Target, the transcriptional regulator WhiB from Saccharopolyspora: MQQRINRHDALYKLLTNLPGADLGVAPECAETDPEVFFPEPGRVDLARQAIEICERCPVRDACLELAVRDGEWGIWGGMTEGRRRKIRAERRLASQDQEAA

Starting design, a 90-residue minibinder: PSEEERIRKIKKTIERLRKARSSREAHFYFKYFVKLILSPEMELDDYKVALKELRKFLKEVEGKNPAYSPFVREIIEYVKEEIKELEALL

Modelled complex:
Amino acid sequence: MQQRINRHDALYKLLTNLPGADLGVAPECAETDPEVFFPEPGRVDLARQAIEICERCPVRDACLELAVRDGEWGIWGGMTEGRRRKIRAERRLASQDQEAA
Amino acid sequence: PSEEERIRKIKKTIERLRKARSSREAHFYFKYFVKLILSPEMELDDYKVALKELRKFLKEVEGKNPAYSPFVREIIEYVKEEIKELEALL
């Protein structure tokens, strides 16, 4: 038991040092099968489940912002890829309007 | 979950890691893989399959994404120790 717990701690410590660890983790999304966050086309049920999990995430807004900025696929920060593309497009237009004014 | 389902999830998660488009996506899959490997439901055959897949994955990682190598090696050592402990009970 104690030796196994020590090995678990070592793995989690290494996880925090990996590339891409900049958001930490909400425990629930780390425990959920990735198919929920990267669903096959048409699986609205899985996408809805992912969005509900993200609504409870303490880093949801930071997660969404990075995914909008960096162009991730799948569901991040409670938003689908299509919704994030719309956000990016709206920001681009708003910046163009400010420059033209 | 059945033995087939556990093995399927292990193999699928490694395949997702191979195809990951960003380091954030890969980190998400690594977190889930650790959950699978540390599950108390893991049995001897599950660990043996995981070890085989992880050794293949390590060779790929060493050539493409060496920052992941220490982590993958540590998972391999964990899995090797679990196999050793379970076989000692036979």

The site on WhiB has a hydrophobic stretch (Leu11, Tyr12, Leu14, Leu15, Leu18), a group of ring side chains (Pro34, Phe37, Phe38, Trp73, Trp76), an acidic cluster (Asp22, Asp70, Glu72) and a basic end (Arg4, Arg7). The binder meets it mainly through helices 2 and 4. All structures and changes in binding described here are computed predictions, not measurements. Each mutant is made from the template, the best design so far. Residues below belong to the binder unless marked as the target's.

Glu25Ser, in helix 2, ranks worse than the starting template. The glutamate lies against target Phe38 and Trp73 and hydrogen bonds to Trp73, whereas serine contacts only target Trp76. Those contacts seem to outweigh any repulsion between Glu25 and nearby target Glu72.

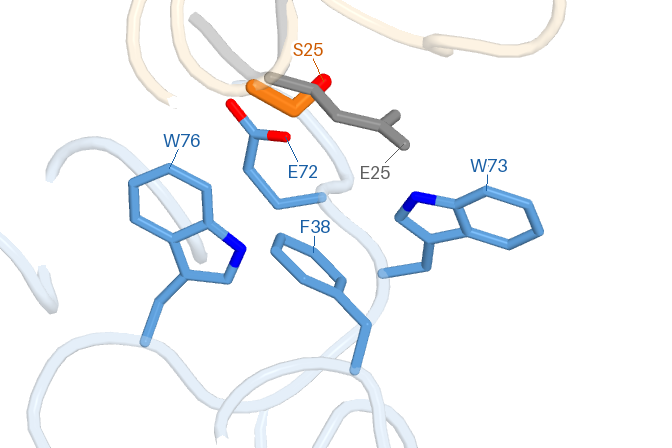
Glu25Ser, with the old side chain gray, the new one orange, and target Phe38, Glu72, Trp73 and Trp76 blue. Here and below, any dashes link polar atoms that lie close in one sampled model; the text follows the consensus of the predictions, so the two can differ.

With Glu25Val, predicted affinity decreases sharply. Valine only grazes target Glu72 and Trp76, and, as with serine, Arg24 loses its salt bridge to target Asp22. Polar or not, a short side chain apparently cannot reach the glutamate's partners.

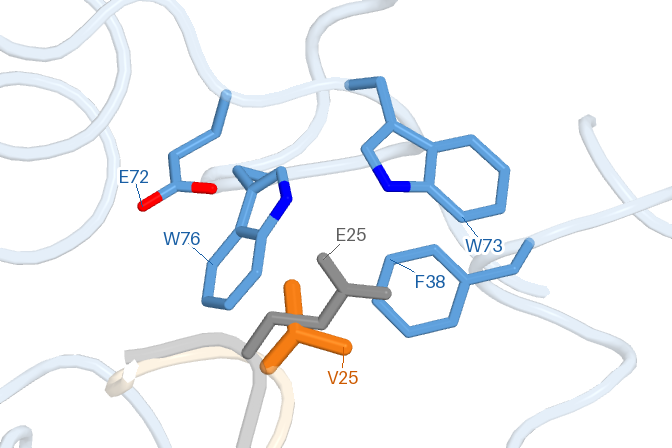
Glu25Val with target Phe38, Glu72, Trp73 and Trp76.

The mutant combining Arg21Ala, Glu25Ser and Tyr78Phe ranks far worse. No reliable pose is found, so its contacts are unknown. It shortens two side chains that met target Trp73 and removes the hydroxyl from Tyr78, which hydrogen bonded to target His8.

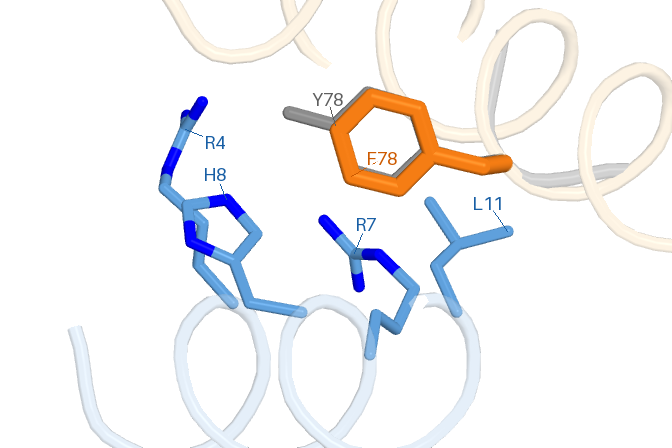
Tyr78Phe, laid onto the template's pose, with target Arg4, Arg7, His8 and Leu11.

Lys9Glu, Glu82Asp and Glu85Asn give a mutant expected to be a weaker binder. Glu82 and Glu85, on helix 4, each formed salt bridges with target Arg4 and Arg7. The shorter Asp82 hardly reaches them, and neutral Asn85 makes no lasting contact. In helix 1, Glu9 puts a negative charge near target Asp33, although Lys12 gains a salt bridge to that residue.

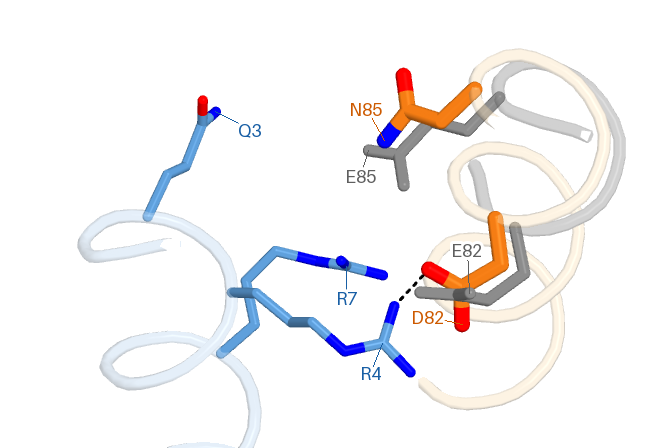
Glu82Asp and Glu85Asn with target Gln3, Arg4 and Arg7.

Together, Arg21Tyr, Glu25Val and Tyr32Asn rank far worse, and the binder cannot be placed with confidence. Valine at 25 was already costly alone. Whether losing the Tyr32 ring from target residues 31 to 34, or changing loop residue 21, adds to the cost is unresolved.

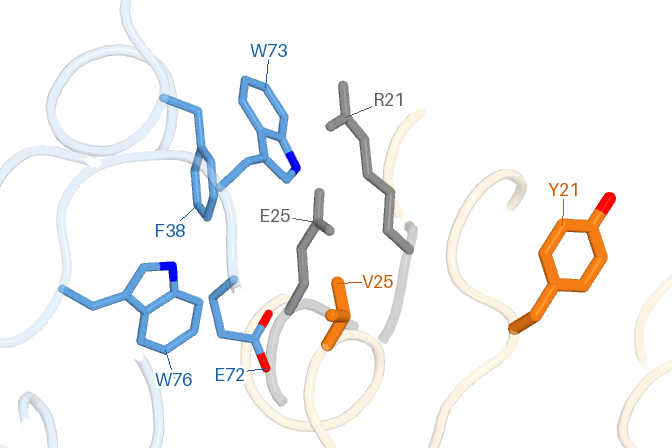
Glu25Val and Arg21Tyr, laid onto the template's pose, with target Phe38, Glu72, Trp73 and Trp76.

With Lys31Tyr, in helix 2, predicted affinity increases. Lysine touched target Leu15 and Val25, and tyrosine keeps both while adding target Tyr12 and Ala30. A broad ring probably suits this largely nonpolar patch better than a flexible, charged chain. This mutant becomes the template.

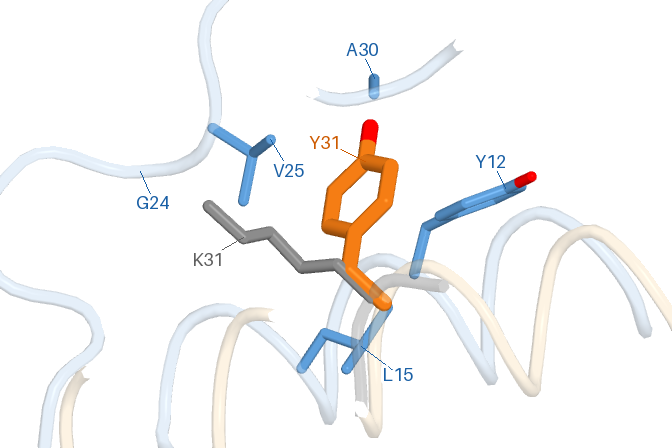
Lys31Tyr with target Tyr12, Leu15, Val25 and Ala30.

Arg21Gln, Glu25Ala and Glu81Gly in combination rank worse. Gln21 stays on target Trp73 and gains a backbone hydrogen bond with target Glu72, but Ala25 trades target Phe38 and Trp73, hydrogen bond included, for Glu72 and Trp76. Glu81 had little contact to lose, though glycine may loosen helix 4.

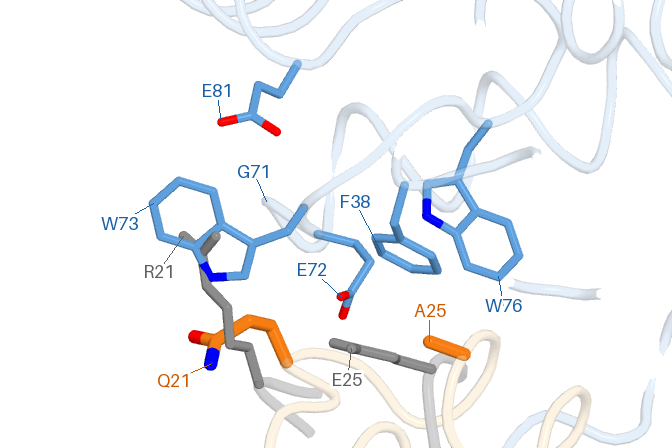
Glu25Ala and Arg21Gln with target Phe38, Glu72, Trp73 and Trp76.

The mutant carrying Glu25Lys, Phe28Ile and Leu38Lys is expected to be a much weaker binder. Along helix 2, it reverses the charge at 25, removes a ring that rested on target Val25, Cys29 and Phe38, and puts a charge where leucine met target His8 and Tyr12. It has no dependable pose, and the three effects cannot be separated.

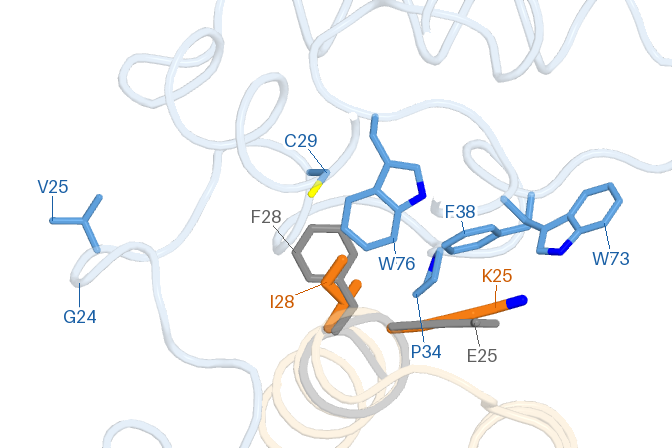
Phe28Ile and Glu25Lys with target Val25, Cys29, Phe38 and Trp73.

Tyr29Trp, also in helix 2, ranks worse. Either ring sits against target Pro34 and Phe38, so the extra bulk finds no new partner. Elsewhere some packing is lost and some polar contacts are gained, which leaves the result without a clear explanation.

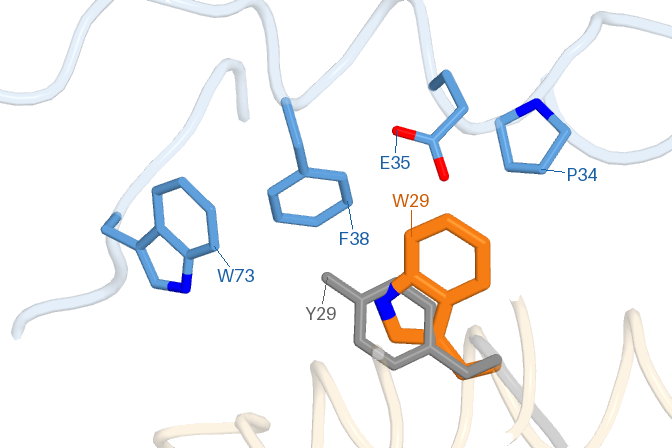
Tyr29Trp with target Pro34, Glu35, Phe38 and Trp73.

Glu82Gln causes a large decrease in predicted affinity. Glutamine is about the size of glutamate but uncharged, and the salt bridges from this position to target Arg4 and Arg7 vanish. The binder shifts, and distant Ser23 and Arg24 lose contacts with target Pro19, Gly20 and Asp22. The charge at 82 thus appears to anchor the whole pose.

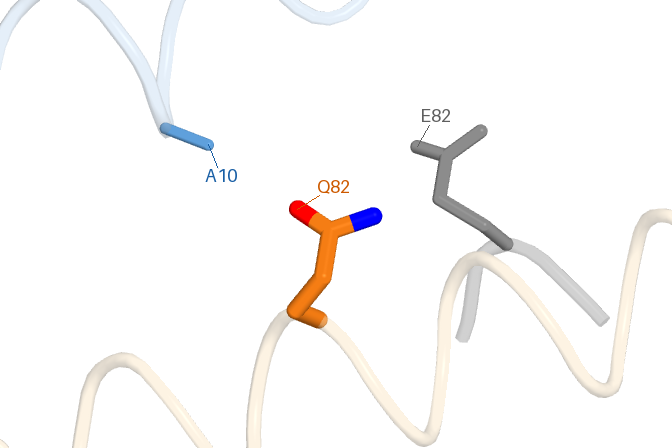
Glu82Gln, with the template laid onto the mutant's pose, and target Ala10.

When Arg16Leu, Glu82Gly and Glu85Asp are combined, the mutant ranks far worse. Leu16, in helix 1, keeps target Pro34 but loses target Glu35, and neither Gly82 nor Asp85 pairs with the target's arginines. The binder shifts and sheds the same Ser23 and Arg24 contacts as with Glu82Gln, suggesting a shared cause.

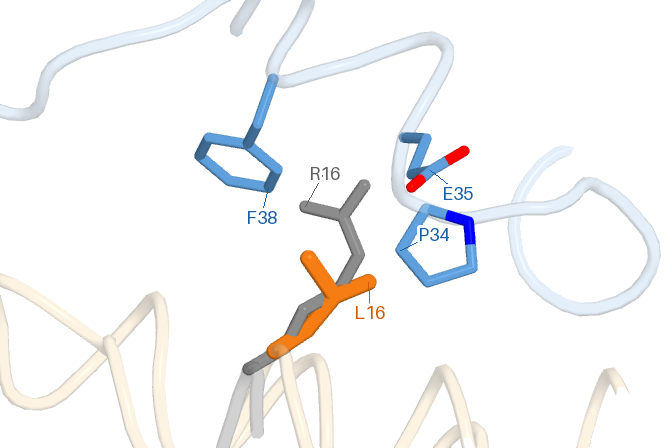
Arg16Leu with target Pro34, Glu35 and Phe38.

Phe28Met, Leu38Thr and Glu81Gln give a mutant expected to be a stronger binder. Met28 keeps target Phe38 and exchanges target Val25 and Cys29 for Phe37 and Trp76, perhaps because a flexible chain fits well among rings. Thr38 stays against target His8 and hydrogen bonds to target Tyr12, while Gln81 settles against target Arg7, which the glutamate only brushed. No mutation can be credited alone, and all three enter the template.

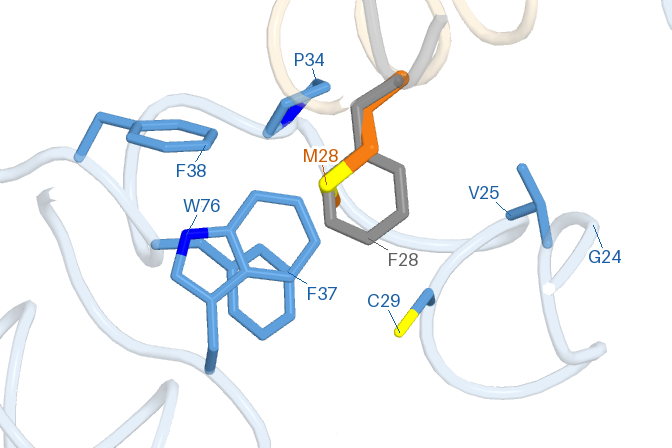
Phe28Met with target Val25, Cys29, Phe37, Phe38 and Trp76.

Ile75Leu, in helix 4, ranks better. Isoleucine scarcely reached target Leu11, whereas leucine packs against it, probably because its branch lies farther from the backbone. Tyr47 in helix 3 also gains a hydrogen bond to target Arg4. The template now includes Leu75.

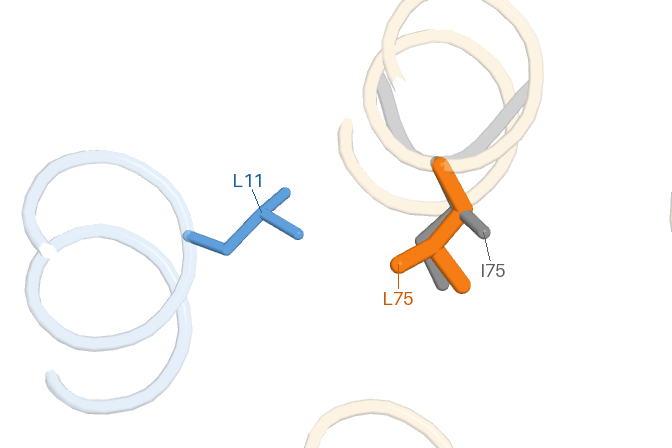
Ile75Leu with target Leu11.

With Tyr31Ala, Tyr32Phe and Glu74Asp, predicted affinity decreases. Phe32 and Asp74 keep the partners of the residues they replace, but Ala31 holds only target Leu15, giving up target Tyr12, Val25 and Ala30. The missing ring at 31 is the likeliest cause, though it is not tested alone.

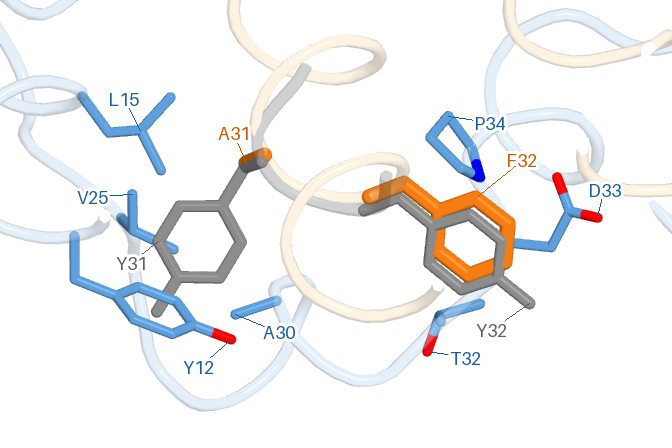
Tyr32Phe and Tyr31Ala with target Tyr12, Leu15, Val25, Ala30 and Pro34.

The mutant carrying Arg16Tyr, Ser23Gly and Glu82Gln ranks far worse. Tyr16 touches target Glu35 without the arginine's salt bridge, and Gly23 nearly loses hold of target Pro19. Gln82 again fails to engage target Arg4 and Arg7, which could account for much of the drop, given its effect alone.

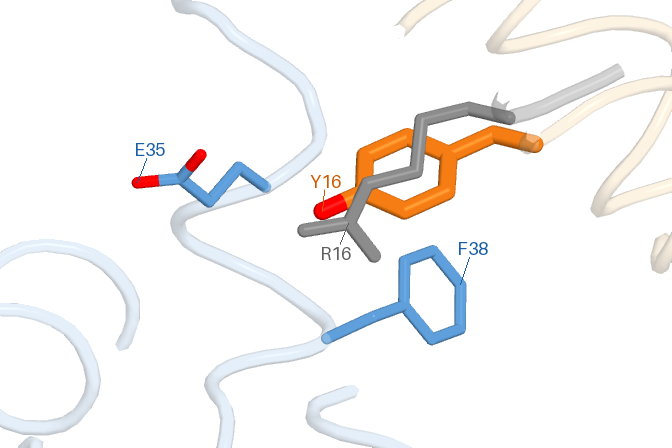
Arg16Tyr with target Glu35 and Phe38.

Arg21Glu, Glu25Tyr and Phe71Arg are together expected to make a much weaker binder, and no trustworthy pose emerges. Both partners of target Trp73 are replaced, and a charge takes the place of a helix 4 ring that lay on target Leu14, Leu15 and Leu18. Any of these could contribute.

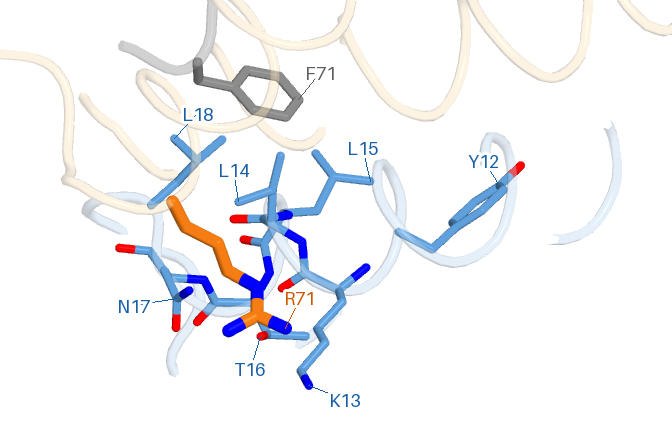
Phe71Arg, laid onto the template's pose, with target Leu14, Leu15 and Leu18.

The best design overall carries Phe28Met, Lys31Tyr, Leu38Thr, Ile75Leu and Glu81Gln. It ranks far better than the starting design, and its interface is predicted with confidence.

Final sequence: PSEEERIRKIKKTIERLRKARSSREAHMYFYYFVKLITSPEMELDDYKVALKELRKFLKEVEGKNPAYSPFVRELIEYVKQEIKELEALL

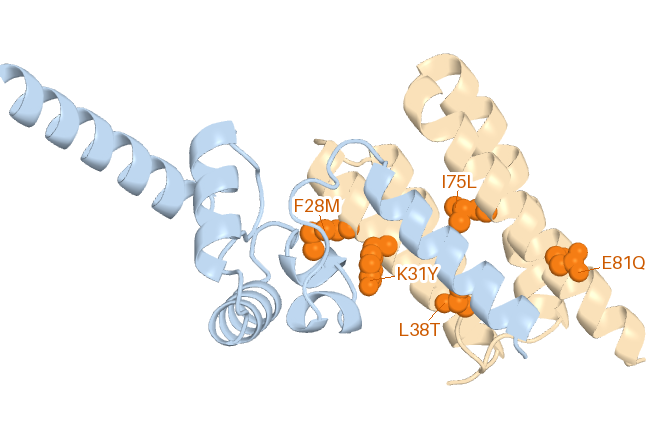
The final complex, with the target pale blue, the binder pale orange and the side chains that differ from the start as orange spheres.

The predictions favor a binder with close nonpolar packing in the middle of the site and polar anchors at its ends. One anchor is Glu82, paired with target Arg4 and Arg7 and supported by Glu85. The other is Glu25, which reaches target Phe38 and hydrogen bonds to target Trp73, while neighboring Arg24, never mutated, engages the acidic cluster.

Between the anchors, the favored side chains are tyrosine at 31 and leucine at 75, with Phe71 also covering the target's leucines. Met28, Thr38 and Gln81 are favored as a set. The predictions argue against neutralizing Glu82, shortening Glu25 or enlarging Tyr29 to tryptophan. Less certainly, since the evidence comes from combined mutations, they also disfavor shorter side chains at 82 and 85, alanine at 31 and positive charges at 25, 38 or 71.